# Side-chain replacements in a minibinder against lipoate--protein ligase

The starting design was a 68-residue minibinder that lay with two helices and their connecting loop against a lipoate--protein ligase from Bacteria candidate phyla. No experiments were involved: all structures and binding effects were predicted by computation.

Target sequence, possibly a single domain of the enzyme: MKFQATKKIPGGKLVSVKMETTSNGAANHISNVSIYGDFFLHPEDAITHVEQALQGLSTESSIQIFTQEIEKALAEKSASFIGVTPENLAEIIVDALHSNL

Starting binder sequence: DEEFSEETIEEVFEYVVRQARRNRGVSAETMIELVRFLLPGMPRKEVKRLVKRVLAELGLPADFDDDD

Binder residues Gln19, Val26, Thr30, Met31 and Leu34 gathered around target Phe40, while binder Tyr15, Phe37 and Leu38 rested against target His42 on the same strand. Among the polar contacts, binder Asn23 hydrogen-bonded to the target backbone, binder Ser27 and Thr30 bonded to target Asp38, and binder Glu33 formed a salt bridge with target Lys13.

Each mutant was made from, and compared with, the best design up to that point, called the reference. Below, residues belong to the binder unless identified as the target's.

## Glycine in place of Arg24 and tyrosine in place of Leu34

This pair was predicted to stabilize the complex and became the reference. In the second helix, Tyr34 kept leucine's contacts with target Phe40 and Ile82 and also reached target His42, adding packing and a hydrogen bond. In the loop, Arg24 had made no lasting contact, and glycine only grazed target Gly37 and Asp38. The ring's greater reach offered a plausible explanation, but its effect was not separated from that of the glycine.

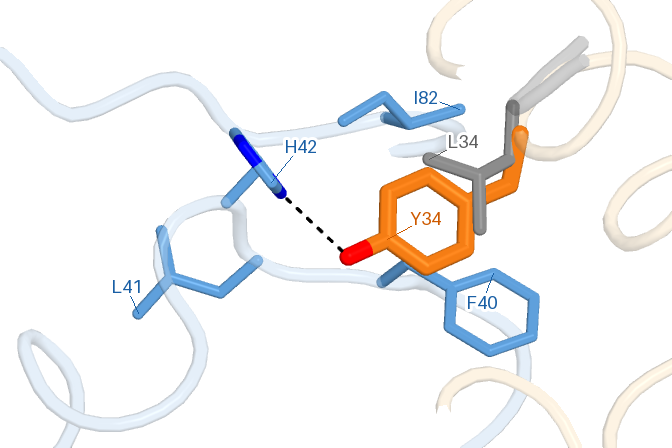
Tyrosine (orange) in place of Leu34 (gray), with target Phe40, Leu41, His42 and Ile82 in blue. The close-ups each come from a single predicted structure, whose polar contacts are dashed; the text follows the consensus of the predictions, so the two can differ.

## Lysine in place of Arg18 and glutamate in place of Tyr34

These replacements were computed to be strongly unfavorable, and the mutant could not be placed reliably on the target. In the reference, Arg18 paired with target Glu44, and Tyr34 covered target Phe40, His42 and Ile82. Lysine preserved the positive charge, whereas glutamate brought a carboxylate to a largely nonpolar patch, making it the likelier, though unproven, cause.

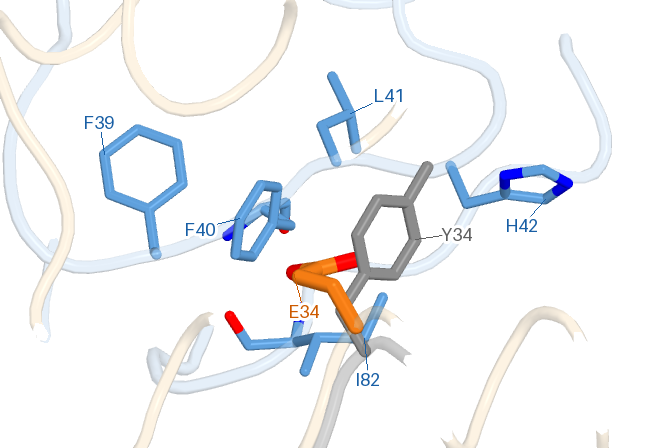
Glutamate in place of Tyr34, overlaid on the reference pose near target Phe40, His42 and Ile82.

## Serine in place of Tyr15

Predicted affinity increased, and Ser15 was carried forward. From the first helix, tyrosine had leaned on target His42 and Glu44 and bonded to the latter's backbone. Serine made only a hydrogen bond to target Glu44, and the bond between Tyr34 and target His42 disappeared. A small polar group may have suited this acidic neighbor better, although the contacts alone did not explain the gain.

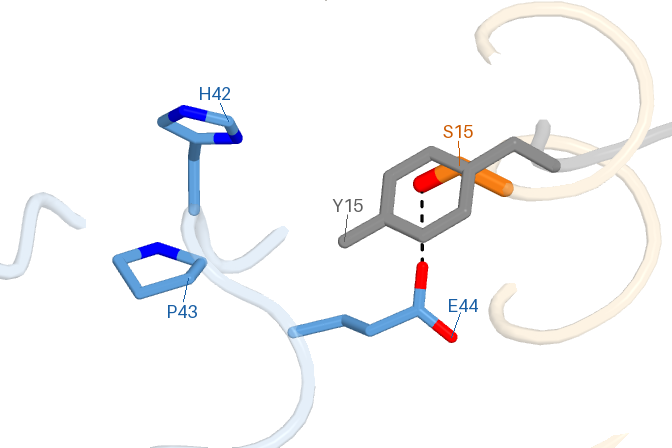
Serine in place of Tyr15, with target His42, Pro43 and Glu44.

## Isoleucine in place of Leu38

The replacement was computed to be roughly neutral and was not retained. Both side chains lay against target His42 from the second helix, suggesting that this contact accepted either branching pattern in an aliphatic residue of this size.

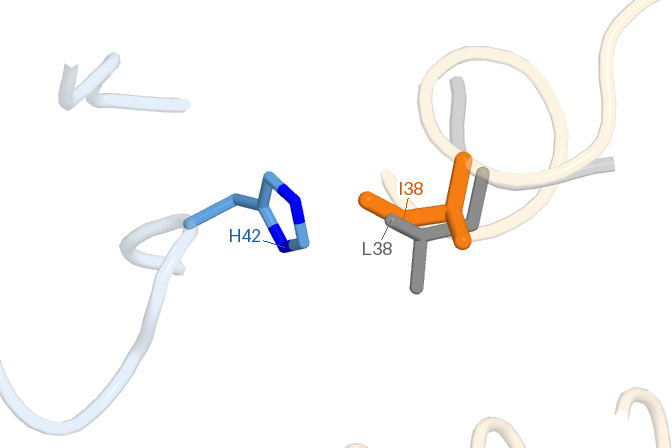
Isoleucine in place of Leu38, beside target His42.

## Asparagine in place of Val26 and tyrosine in place of Thr30

Together, these were predicted to destabilize the complex severely. Asn26 gave up valine's packing against target Phe40, and its backbone bonded to target Asp38. Tyr30 spread toward target Ile82 and Gly83 but lacked threonine's hydrogen bonds to target Lys13 and Asp38. The Ser27 side-chain bond and the Glu33 salt bridge also vanished. Added bulk apparently could not make up for a disrupted polar network and the missing valine contact.

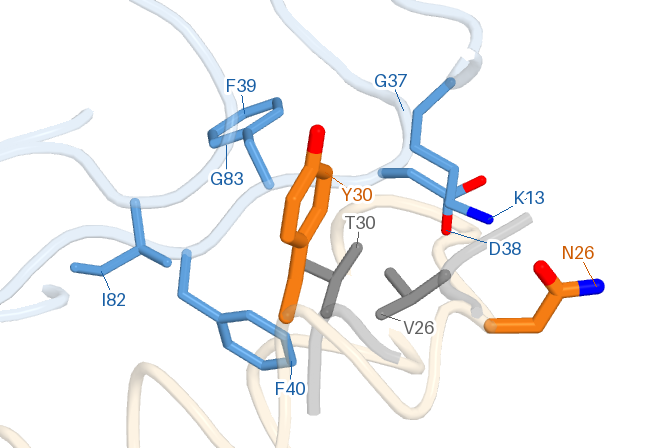
Tyrosine in place of Thr30 and asparagine in place of Val26, with target Lys13, Asp38, Phe40 and Ile82.

## Lysine in place of Val26 and histidine in place of Tyr34

Predicted affinity decreased for this mutant. Lys26, like asparagine before it, bonded to target Asp38 through its backbone and no longer packed against target Phe40. His34 still met target Phe40 and Ile82 but not target His42, and Thr30 lost its hydrogen bonds to the target. Either replacement could have contributed by leaving the target's rings less well covered.

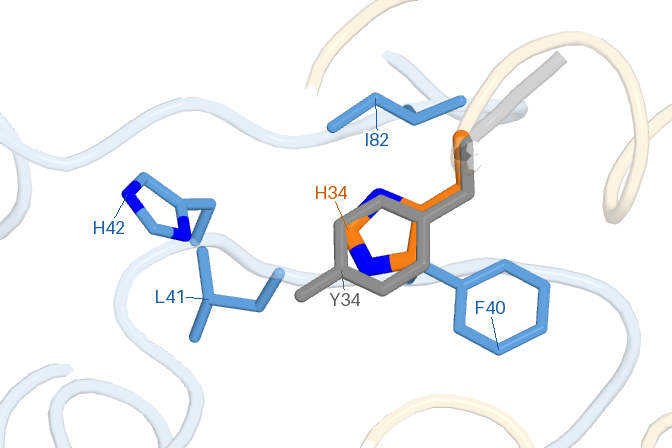
Histidine in place of Tyr34, with target Phe40, His42 and Ile82.

## Arginine in place of Ser15 and isoleucine in place of Gln19

The combination was computed to be unfavorable. Arg15 exchanged serine's hydrogen bond to target Glu44 for a salt bridge. Ile19 preserved packing against target Phe40 and Glu44 but, lacking an amide, could not bond to the backbone of target Leu41 as glutamine had. That loss, or the return of a large residue at position 15, may have outweighed the new ion pair.

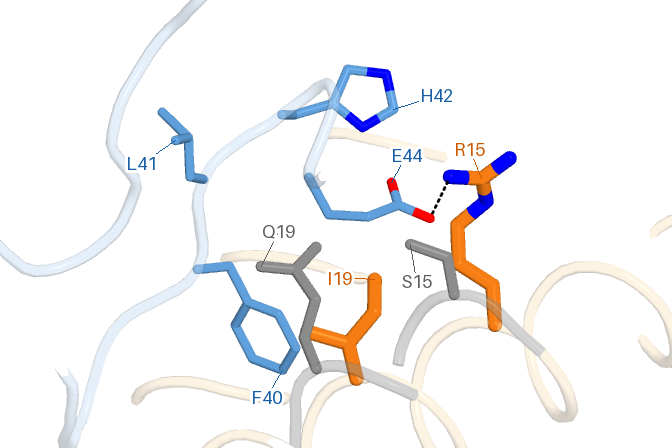
Isoleucine in place of Gln19 and arginine in place of Ser15, with target Phe40, Leu41 and Glu44.

## Isoleucine in place of Asn23

This single replacement caused a large decrease in predicted affinity. At the end of the first helix, Asn23 had bonded through its side chain to the backbone of target Phe39, and through its main chain to that of target Gly37. Isoleucine touched target Tyr36, Gly37 and Phe39 but made neither bond. Nonpolar contact thus appeared to be a poor substitute for pairing with the target's backbone.

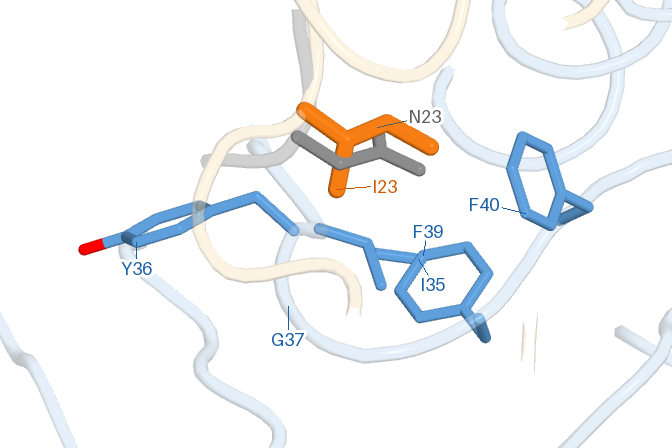
Isoleucine in place of Asn23, with target Tyr36, Gly37 and Phe39.

## Tyrosine in place of Val26

Tyrosine at this loop position was predicted to destabilize the complex. Valine had fitted against target Phe40, whereas the larger ring merely brushed target Asp38. As with the asparagine and lysine mutants, the result suggested that a compact nonpolar side chain was best placed to reach the target's ring.

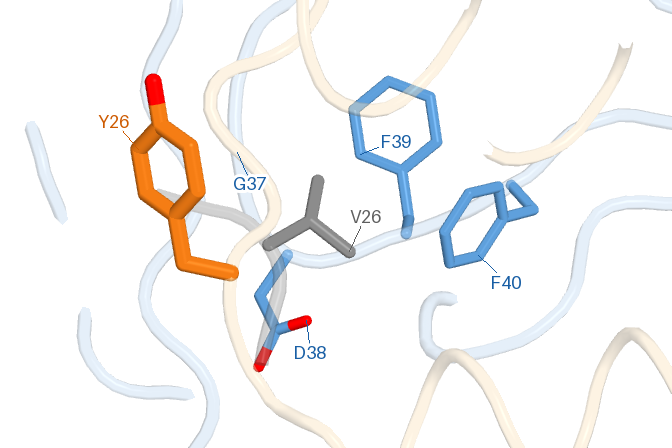
Tyrosine in place of Val26, with target Asp38 and Phe40.

## Serine in place of Asp1 and tyrosine in place of Phe4

The pair was computed to be favorable, and this mutant became the reference. Neither position in the amino-terminal loop made persistent contact with the target before or after, so the interface contacts offered no explanation.

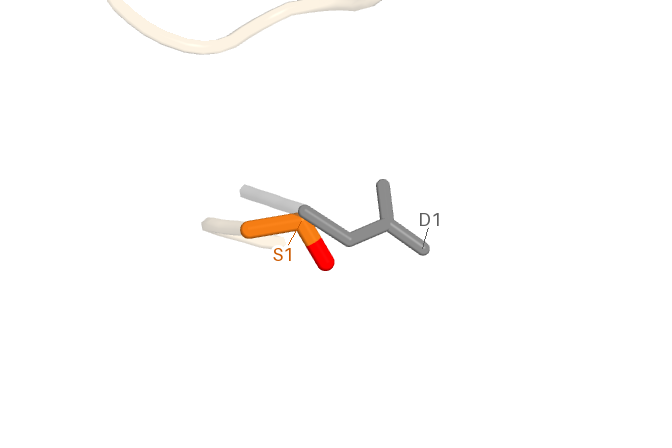
Serine in place of Asp1, with no target residue near enough to be drawn.

## Serine in place of Glu33

Predicted affinity was essentially unchanged, and Glu33 stayed. Serine gave up the salt bridge to target Lys13 and made only marginal contact with target Ile82. The bridge therefore seemed to contribute little, as is common when water competes for charged groups.

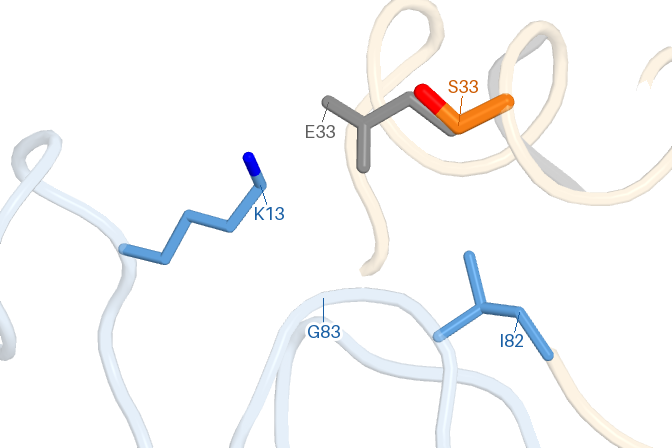
Serine in place of Glu33, with target Lys13, Ile82 and Gly83.

## Leucine in place of Ala20 and serine in place of Phe37

These replacements lowered the predicted affinity. Leu20 packed against target Phe40, which alanine had scarcely reached, but Ser37 lost nearly all of phenylalanine's contact with target His42 and Ile82. Asn23 also lost its main-chain bond to target Gly37. Removal of the ring and crowding near position 20 were both possible causes.

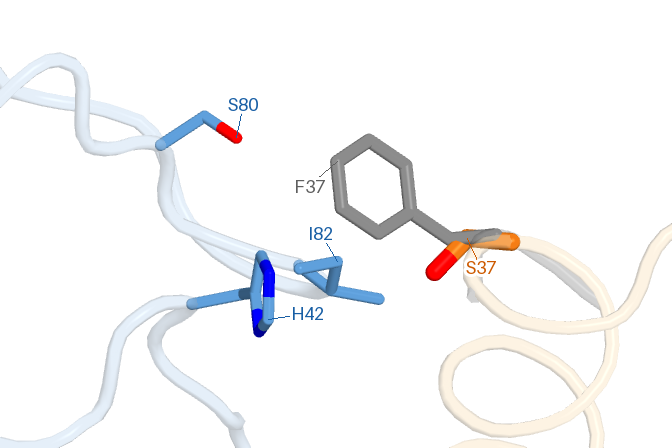
Serine in place of Phe37, with target His42, Ser80 and Ile82.

## Isoleucine in place of Ser27

The predicted stability of the complex hardly changed, and the reference was kept. Serine had bonded to target Asp38 through both its hydroxyl and its backbone, and isoleucine retained the backbone bond. The hydroxyl appeared dispensable while the loop's other contacts held.

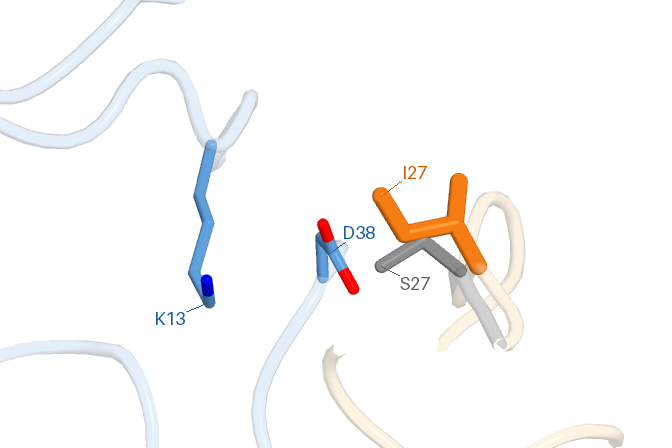
Isoleucine in place of Ser27, with target Lys13 and Asp38.

## Tyrosine in place of Glu29 and asparagine in place of Tyr34

Predicted affinity fell sharply. Position 29 only skimmed target Lys13 with either side chain. Asn34, however, reached just target Phe40, giving up the contacts with target His42 and Ile82. This pointed to the loss of the aromatic ring as the main cause, although asparagine was not tested alone.

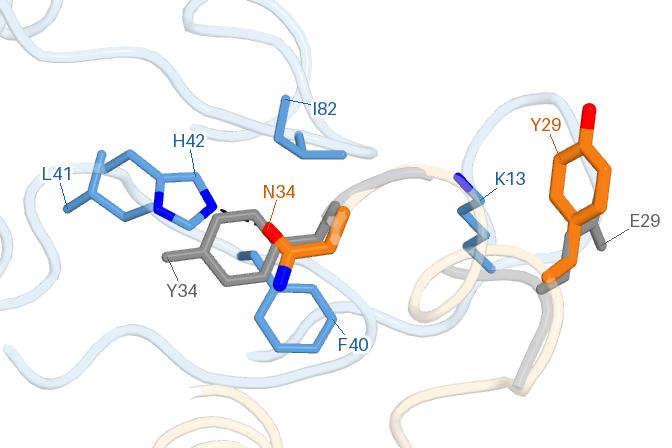
Asparagine in place of Tyr34 and tyrosine in place of Glu29, with target Lys13, Phe40, His42 and Ile82.

## Asparagine in place of Gly25 and phenylalanine in place of Leu38

This mutant was computed to be highly unfavorable. Position 25 remained in glancing contact with target Asp38. Phe38 met target His42 as leucine had, but Tyr34 no longer did. The new ring may have displaced the tyrosine, or the loop may have needed glycine's flexibility; the modest contact changes left the size of the effect unexplained.

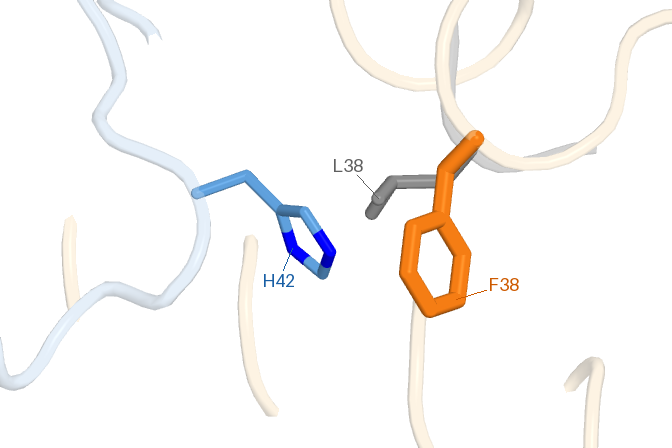
Phenylalanine in place of Leu38, beside target His42.

## Phenylalanine in place of Tyr34 and tyrosine in place of Phe37

Exchanging the two aromatic residues left predicted affinity about the same, and the mutant was not adopted. Phe34 covered target Phe40, His42 and Ile82 as before. Tyr37 kept its position's contacts with target His42 and Ile82 and added a hydrogen bond to target Ser80. The rings seemed to matter more than which one carried a hydroxyl.

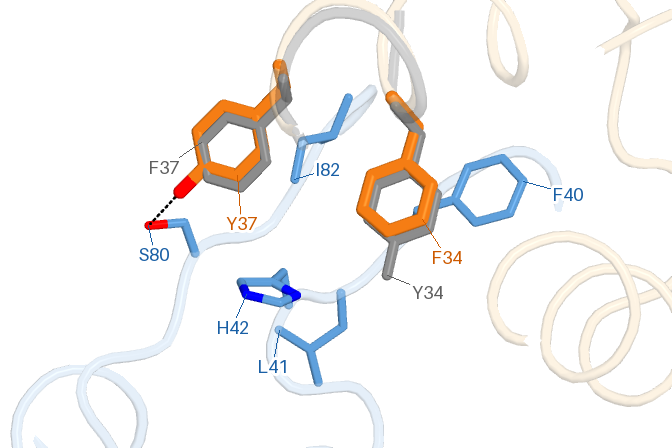
Phenylalanine in place of Tyr34 and tyrosine in place of Phe37, with target Phe40, His42, Ser80 and Ile82.

## Glutamate in place of Thr8 and phenylalanine in place of Tyr34

The computed effect was close to neutral, so the reference stood. Position 8, in the first helix, had no sustained target contact in either form, and Phe34 again reproduced tyrosine's packing. This supported the inference that position 34 did not need a hydroxyl.

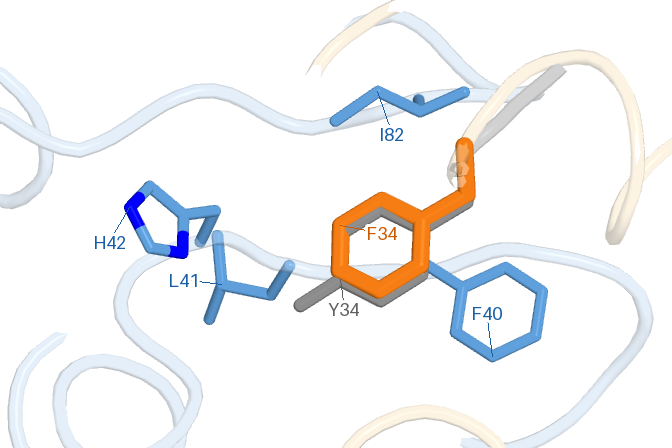
Phenylalanine in place of Tyr34, with target Phe40, His42 and Ile82.

## Glutamate in place of Arg18 and isoleucine in place of Ala20

The pair was predicted to destabilize the complex greatly. Charge reversal at position 18 removed the salt bridge to target Glu44, and Ser15 lost its bond to the same residue. Arg22 paired with that glutamate instead, abandoning its contacts with target Ile35 and Ile47. Ile20 gained packing against target Phe40. Repulsion between acidic groups was a plausible cause, though added bulk at position 20 could also have contributed.

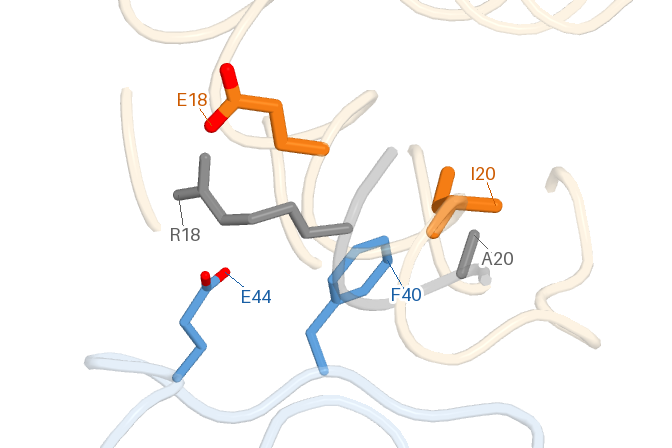
Isoleucine in place of Ala20 and glutamate in place of Arg18, with target Phe40 and Glu44.

## Tryptophan in place of Tyr34 and lysine in place of Phe37

A large decrease in affinity was predicted, with no dependable binding arrangement found. The original rings had jointly covered target His42 and Ile82. Tryptophan may have been too large and lysine too polar for that surface, but neither idea could be checked against new contacts.

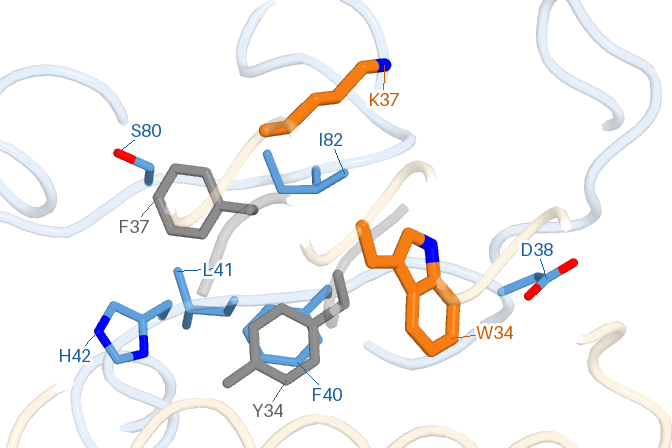
Tryptophan in place of Tyr34 and lysine in place of Phe37, overlaid on the reference pose near target Phe40, His42 and Ile82.

## The final design and the preferences of the target

The best design carried serine in place of Asp1, tyrosine in place of Phe4, serine in place of Tyr15, glycine in place of Arg24 and tyrosine in place of Leu34. It was computed to be far more favorable than the starting design, and its interface was predicted with confidence.

Final binder sequence: SEEYSEETIEEVFESVVRQARRNGGVSAETMIEYVRFLLPGMPRKEVKRLVKRVLAELGLPADFDDDD

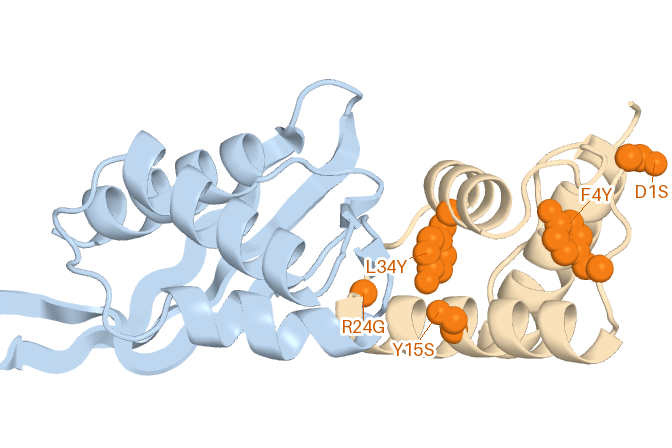
The final complex, with the target in pale blue, the binder in pale orange and side chains that differ from the start as orange spheres.

The predictions favored a binder that covered target Phe40, His42 and Ile82 with closely fitting, largely nonpolar side chains. These were tyrosine or phenylalanine at positions 34 and 37, valine at 26, and leucine or isoleucine at 38. Val16 and Met31 also lined target Phe40 but were never varied.

Around that patch, the predictions favored polar groups matched to the target's backbone and charges. The clearest cases were asparagine at 23, bonded to the backbone, and a small serine at 15, facing target Glu44. Support for Gln19 at the backbone of target Leu41, Thr30 at target Lys13 and Asp38, and Arg18 at target Glu44 came only from double mutants. The Ser27 hydroxyl and the Glu33 salt bridge could each be removed at little predicted cost.

The single replacements to avoid were isoleucine at 23 and tyrosine at 26. With less certainty about individual causes, the predictions also disfavored charged or small polar residues at 34 and 37, histidine or tryptophan at 34, an acidic residue at 18, and added bulk at 20, 30 or 38.